Student: The target is the TVG0793261 protein from Thermoplasma volcanium, or possibly one domain of it: MLRKRYIVVYSETPELLSDALFRKFRCKTKFRKENFIIVLASQFNKDKVINYINSEIIGSRTLVTSGTMRKCKAYINDIIGEDETDFEKRSREIEIRNTNQKR

The starting design is an 84-residue minibinder: QSEAEAIARARRLLFRIIDIMSPSQLRRFNRGYERKYGMGFGSKRALERFAKMSSAEIIEIFRDAIRREFPDNPELQRRFERAV

Computed backbone of the complex, before any changes:
Amino acid sequence: MLRKRYIVVYSETPELLSDALFRKFRCKTKFRKENFIIVLASQFNKDKVINYINSEIIGSRTLVTSGTMRKCKAYINDIIGEDETDFEKRSREIEIRNTNQKR
Amino acid sequence: QSEAEAIARARRLLFRIIDIMSPSQLRRFNRGYERKYGMGFGSKRALERFAKMSSAEIIEIFRDAIRREFPDNPELQRRFERAV
Repeated sequence: MLRKRYIVVYSETPELLSDALFRKFRCKTKFRKENFIIVLASQFNKDKVINYINSEIIGSRTLVTSGTMRKCKAYINDIIGEDETDFEKRSREIEIRNTNQKR
Repeated sequence: QSEAEAIARARRLLFRIIDIMSPSQLRRFNRGYERKYGMGFGSKRALERFAKMSSAEIIEIFRDAIRREFPDNPELQRRFERAV
């Protein structure tokens, strides 16, 4: 049974990392905020992707993996924190559904 | 030093913290950082703040935070000192 694996990655060079992962593994970057990205792998290549990131891409390191984007985004938010004011957060939630607005 | 170079230097120092900690240690480290500074250590605002500091000032902030949040983990404190 195929299972999706989302990988949270910190990178000094997230654009270079995203391109390298797509070229080598066809992994798509599903989310980016600051220097954190979430890449989609499969259960078949997850370990290869993790090892490649940690050993071959200087200034990049995997952090957590999950079967859901929600958990990955929650982890990134735990590290970045929200800088938005309460007003900005409230307006965004009212106008556009928060985590699902772009799916 | 240009702003872009200062930001890149700050990003390299951030990576040192990220590289020496487990994912759960990073979360705890950031909670302590947020309590003191009102922003996450990985946020754009924090990075812009770091870019206005010397490396020594940034390192001292991180050293103080590690000692405060992990007082019972001298091994992590030693790993930090080797990394910087």

How does it sit?

Tutor: Every structure and outcome here is computed, with none measured experimentally. On the binder's first helix, F15 and I18 rest against target Y10. On its second, P23, L26, R27 and N30 meet a patch including target L63, Y75, D78 and I79. The following loop, G40 to S43, runs along target I79 and I80.

Student: Would you expect I18H to help this binder engage the target?

Tutor: No, it should hinder engagement severely. I18 lies against target Y10 and makes a backbone hydrogen bond to target R61. With histidine, no reliable pose emerges, perhaps because a polar ring suits this hydrophobic contact poorly.

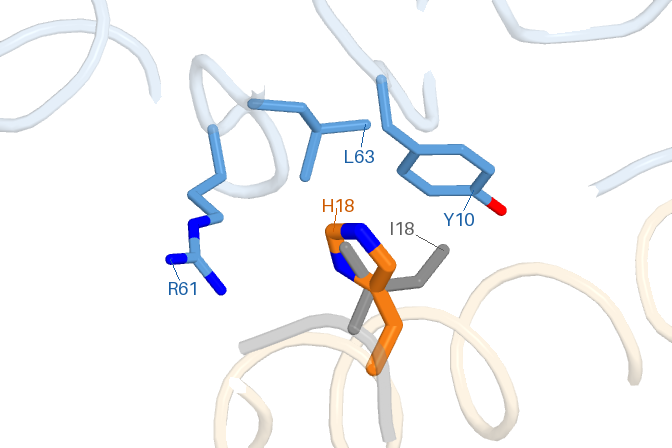
I18H overlaid on the earlier pose near target Y10, R61 and L63, with the old side chain gray, the new one orange and target residues blue. The close-ups each come from a single predicted structure, whose polar contacts are dashed; the text goes by what most predictions agree on, which may be fewer bonds.

Student: Does R45A improve binding, or is it a liability?

Tutor: It's a predicted liability. R45, on the third helix, leans on target D83, which alanine no longer reaches. The backbone bond from binder G42 to target I79 also goes, so the arginine may steady the neighboring loop.

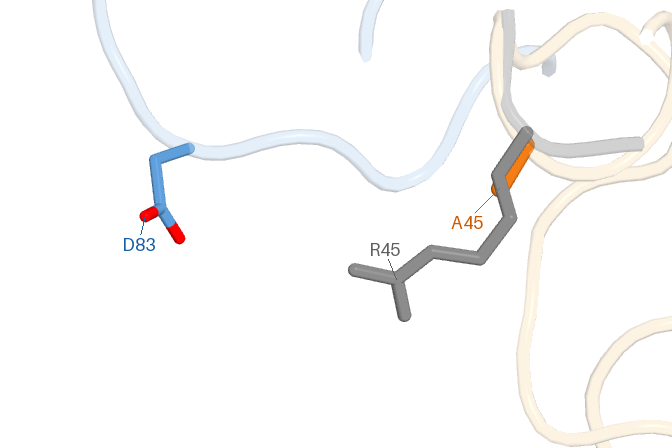
R45A beside target D83.

Student: With G40S/F41L, would you call the result a stronger or weaker binder?

Tutor: Much weaker, by prediction. G40 bonds to the backbone of target I80, and F41 touches target I79. The variant has no dependable pose, and either loop swap could be responsible.

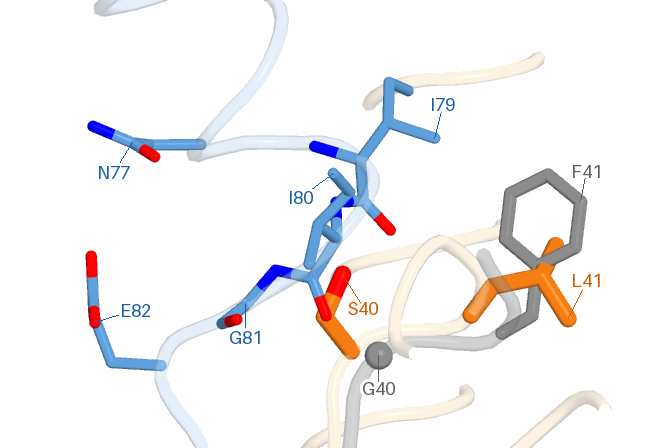
G40S/F41L overlaid on the earlier pose near target I79, I80 and G81.

Student: What is the expected binding outcome of G40A alone?

Tutor: Probably greatly diminished binding. One added methyl group leaves the placement uncertain. Meeting target I80 may require glycine's small size or unusual backbone angles, which would also count against serine.

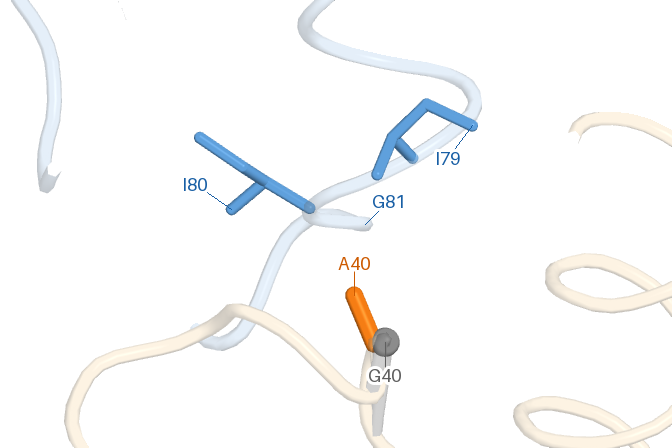
G40A overlaid on the earlier pose near target I79, I80 and G81.

Student: For binding, is F15L/F41W an upgrade or a downgrade?

Tutor: A large predicted downgrade. F15 ordinarily covers target Y10, E12, G59 and S60, while F41 meets target I79. Shrinking one and enlarging the other yields no trustworthy pose, and their effects can't be separated.

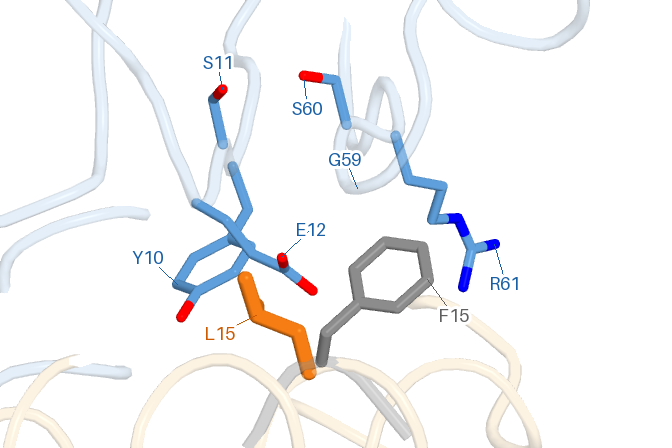
F15L overlaid on the earlier pose near target Y10, E12, G59 and S60.

Student: Should L14I help the binder engage?

Tutor: Yes, it should help. On the first helix, leucine only grazes target Y10, whereas isoleucine, branching nearer the backbone, settles against it. Binder D19 also gains a salt bridge with target R61, although I18's backbone bond and F41's packing are lost. This becomes the parent sequence, the best so far, on which further swaps build.

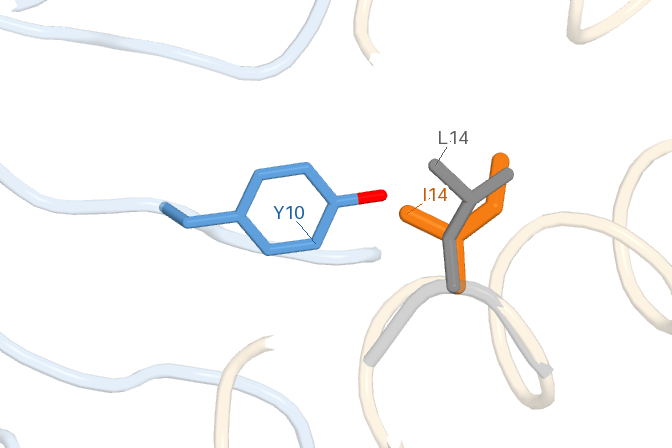
L14I beside target Y10.

Student: Is D19S/E34K an improvement or a liability?

Tutor: A liability, as modelled. Binder position 34, on the second helix, goes from skimming the target to forming a salt bridge and hydrogen bond with its D78. But serine gives up the salt bridge to target R61, which may outweigh that gain.

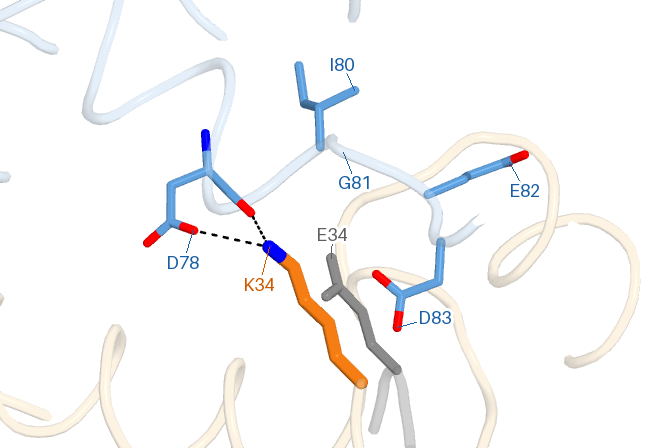
E34K near target D78, G81 and E82.

Student: Does D19N make a stronger or weaker binder?

Tutor: Weaker, the prediction says. Asparagine has aspartate's shape without its charge, and hardly reaches target R61. Binder I18 recovers its backbone bond there, but that apparently doesn't replace the salt bridge.

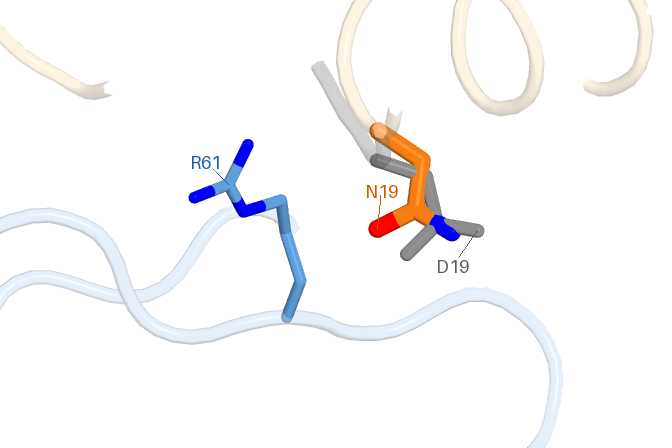
D19N beside target R61.

Student: What outcome do you expect from R27H?

Tutor: Probably far poorer binding. R27 lies along target Y75 and pairs with the charge of target D78. Histidine, shorter and mostly neutral, plausibly does neither well, and no convincing pose remains.

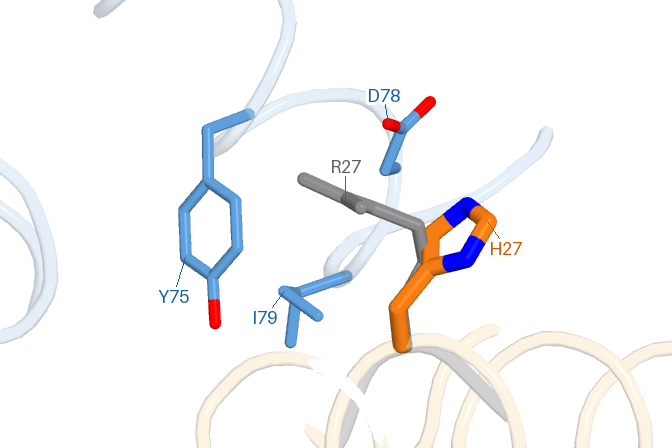
R27H overlaid on the earlier pose near target Y75, D78 and I79.

Student: Is F15Y/L26Y an upgrade or a downgrade?

Tutor: A steep computed downgrade. F15 sits against target Y10, and L26 against target I79. Both swaps add bulk and a hydroxyl to hydrophobic contacts, so either might explain why the binder finds no secure placement.

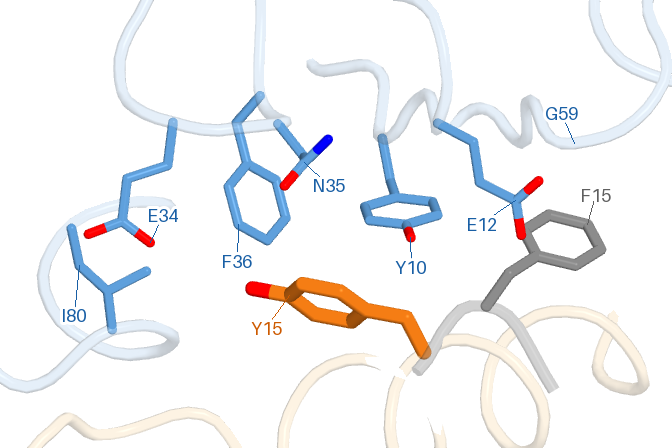
F15Y near target Y10, E12 and G59.

Student: Would you expect D19Y to help?

Tutor: No, it should hinder engagement badly. The salt bridge with target R61 gives way to a backbone hydrogen bond. Binder I18 and F41 regain contacts, but R11, I14 and S43 lose packing, suggesting that the large ring shifts the wider fit.

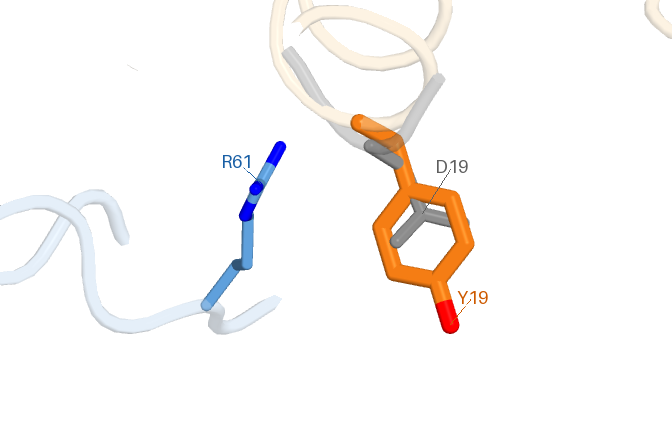
D19Y beside target R61.

Student: Does D19N/M21L improve binding, or is it a liability?

Tutor: It improves predicted binding. The salt bridge goes, but binder I18, N19 and L21 all make backbone hydrogen bonds with target R61, which M21 doesn't hold steadily in the parent sequence. Binder L26 also reaches target L63, while R11 loses its bond to target N35. Since D19N alone hurts, leucine in this short loop makes the difference, perhaps by positioning the backbone. Both swaps join the parent sequence.

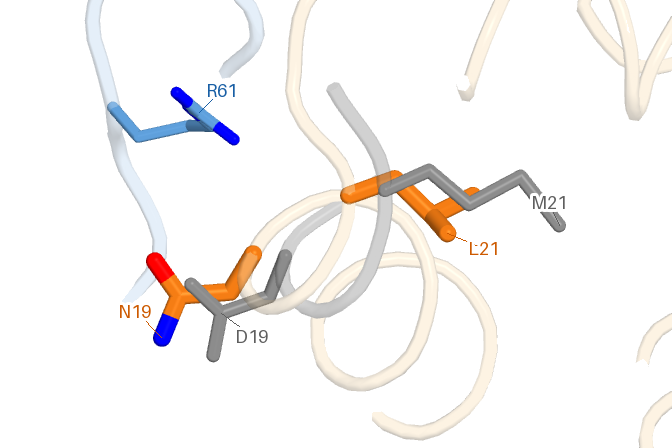
D19N/M21L beside target R61.

Student: Would R27Y/S43L give a stronger or weaker binder?

Tutor: Far weaker, as modelled, with no well-defined pose. Tyrosine can't keep R27's salt bridge to target D78, and leucine adds bulk where S43 nestles against target I80 and E82. Either could matter, though the charge loss echoes R27H.

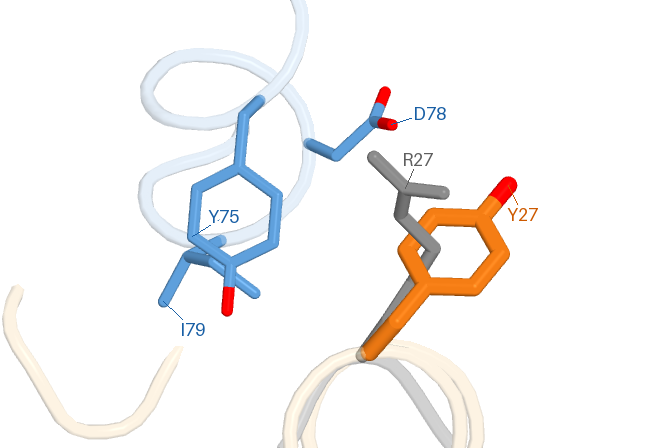
R27Y overlaid on the earlier pose near target Y75, D78 and I79.

Student: What is the expected outcome of N30A?

Tutor: Probably improved binding. Alanine surrenders asparagine's hydrogen bond to the backbone of target D78 but still touches target I79. Binder R31 gains a salt bridge with D78, and G40 and S43 gain backbone bonds to target E82 and I80, as F41 loses one to I79. A small, helix-favoring residue may let its neighbors seat better. The parent sequence takes on N30A.

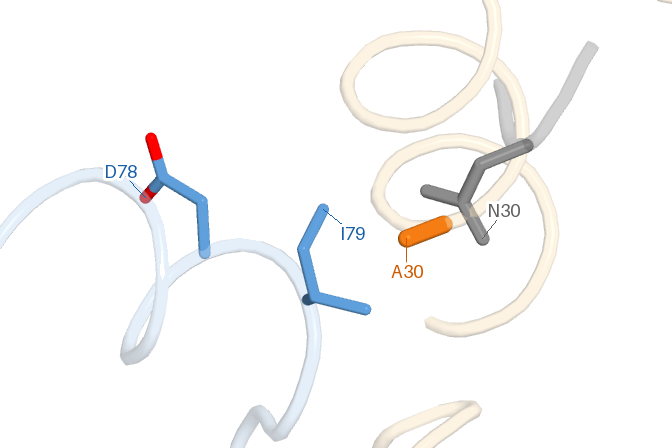
N30A beside target D78 and I79.

Student: Is R27K an upgrade or a downgrade?

Tutor: Neither; the prediction is a sideways move, so arginine stays. Lysine still lies against target Y75 and D78, but without the salt bridge. That bridge therefore seems dispensable here, perhaps because binder R31 now supplies one. A long, flexible, positive side chain may be enough.

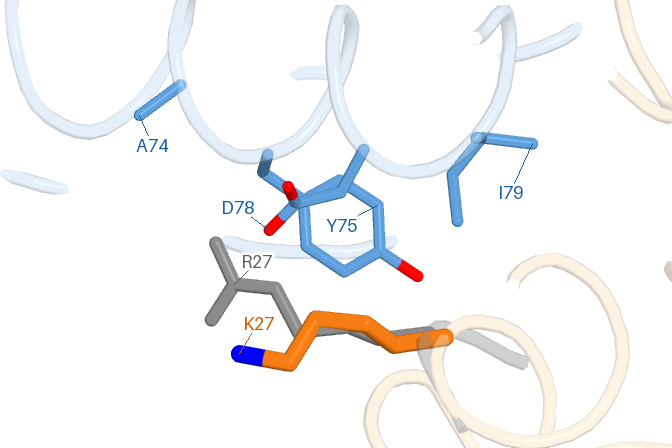
R27K near target Y75, D78 and I79.

Student: Should I17V help engagement?

Tutor: No, predicted engagement seems unaffected. Neither residue makes lasting target contact from this spot on the first helix. Binder R45 picks up a hydrogen bond to the backbone of target D83, with no evident benefit, and the parent sequence keeps I17.

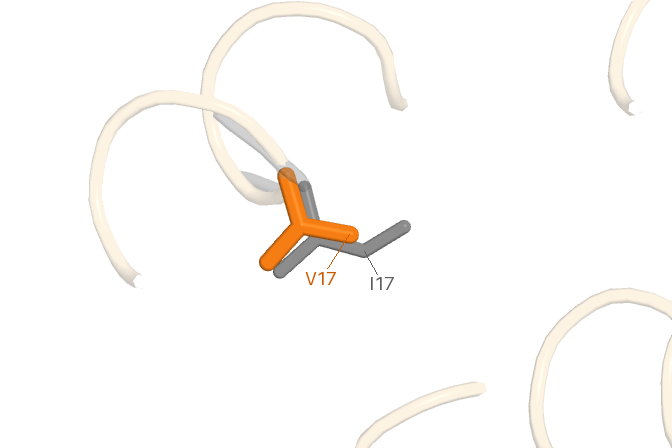
I17V, with no target residue close enough to be drawn.

Student: Is N19S/G42L an improvement or a liability?

Tutor: A serious liability, by prediction. Serine loses N19's backbone bond to target R61. Leucine touches target F36 but forfeits G42's backbone bond to target I79, and binder G40's bond to target E82 goes too. Two anchoring regions suffer together, so neither swap takes sole blame.

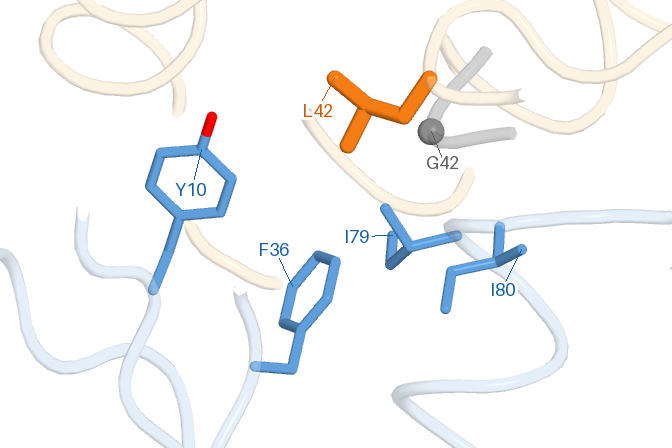
G42L near target Y10, F36, I79 and I80.

Student: Does Y37L/S43R make a stronger or weaker binder?

Tutor: A much weaker one is predicted. Binder position 37, on the second helix, has no stable target contact either way. R43 forms salt bridges with target E34 and D83, but approaches the positive target K33 and loses serine's backbone bond to target I80. Binder N19 and G42 lose backbone bonds too. The new charge pairs apparently can't compensate, though Y37L may contribute.

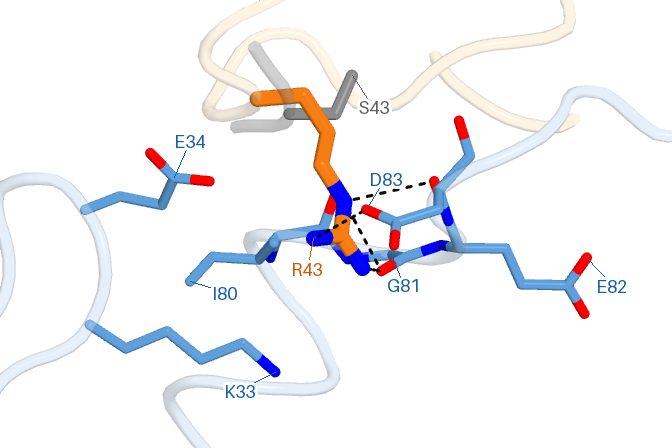
S43R near target K33, E34, I80 and D83.

Student: What is the expected binding outcome of R11K/F15L?

Tutor: Probably unchanged binding, so neither swap is kept. Binder position 11 trades a hydrogen bond with target N35 for one to the backbone of target E12. L15 retains F15's partners except target S60. Binder I14 and F41 gain contacts, while L21, G40 and S43 lose backbone bonds. Leucine is tolerable here, which casts suspicion on F41W in the earlier pair, although the parent sequence differs.

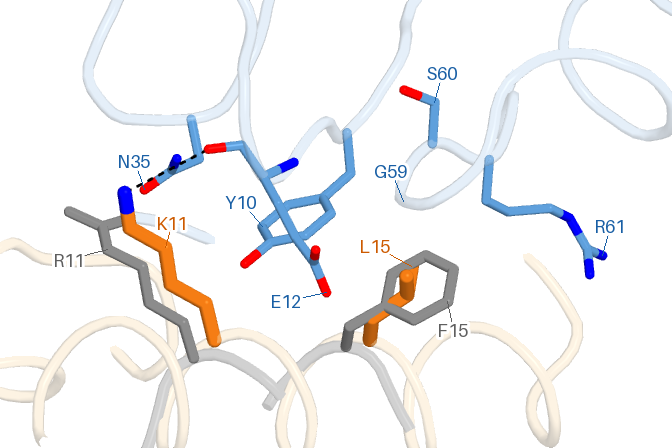
R11K/F15L near target Y10, E12, N35 and S60.

Student: Which candidate comes out best overall?

Tutor: The one carrying L14I/D19N/M21L/N30A, predicted to bind far better than the start and with a confidently modelled interface: QSEAEAIARARRLIFRIINILSPSQLRRFARGYERKYGMGFGSKRALERFAKMSSAEIIEIFRDAIRREFPDNPELQRRFERAV

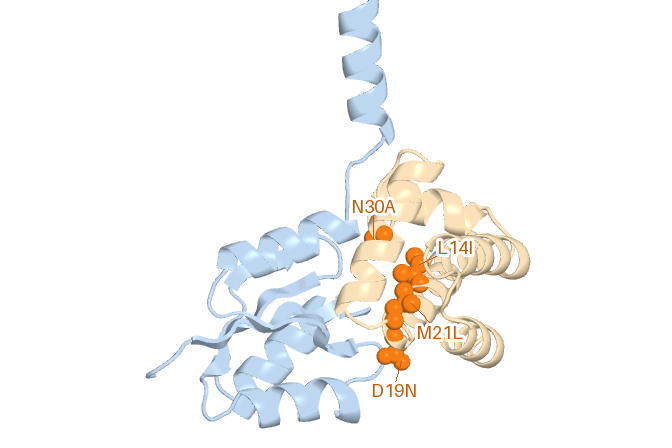
The whole final complex, target pale blue and binder pale orange, with side chains that differ from the start as orange spheres.

Student: So what does this target want from a binder?

Tutor: The predictions favor hydrophobic side chains around target Y10: isoleucine at binder positions 14 and 18, and phenylalanine, or possibly leucine, at 15. At target R61 they favor backbone bonds from I18, N19 and L21; without L21, aspartate does better at 19.

Along the binder's second helix, they favor keeping P23 and L26 against target L63, Y75 and I79, with a small alanine at 30. Near target D78, they favor arginine or lysine at 27, alongside R31. In the loop, G40, G42 and S43 pair with the target's backbone, and a long arginine at 45 reaches its acidic D83 and E84 region.

They discourage histidine at 18 or 27, tyrosine at 19, and even alanine at 40. Larger side chains at 42 and 43 also look risky, though they appear only in paired swaps. Extra salt bridges seem a poor trade when they come with lost backbone bonds.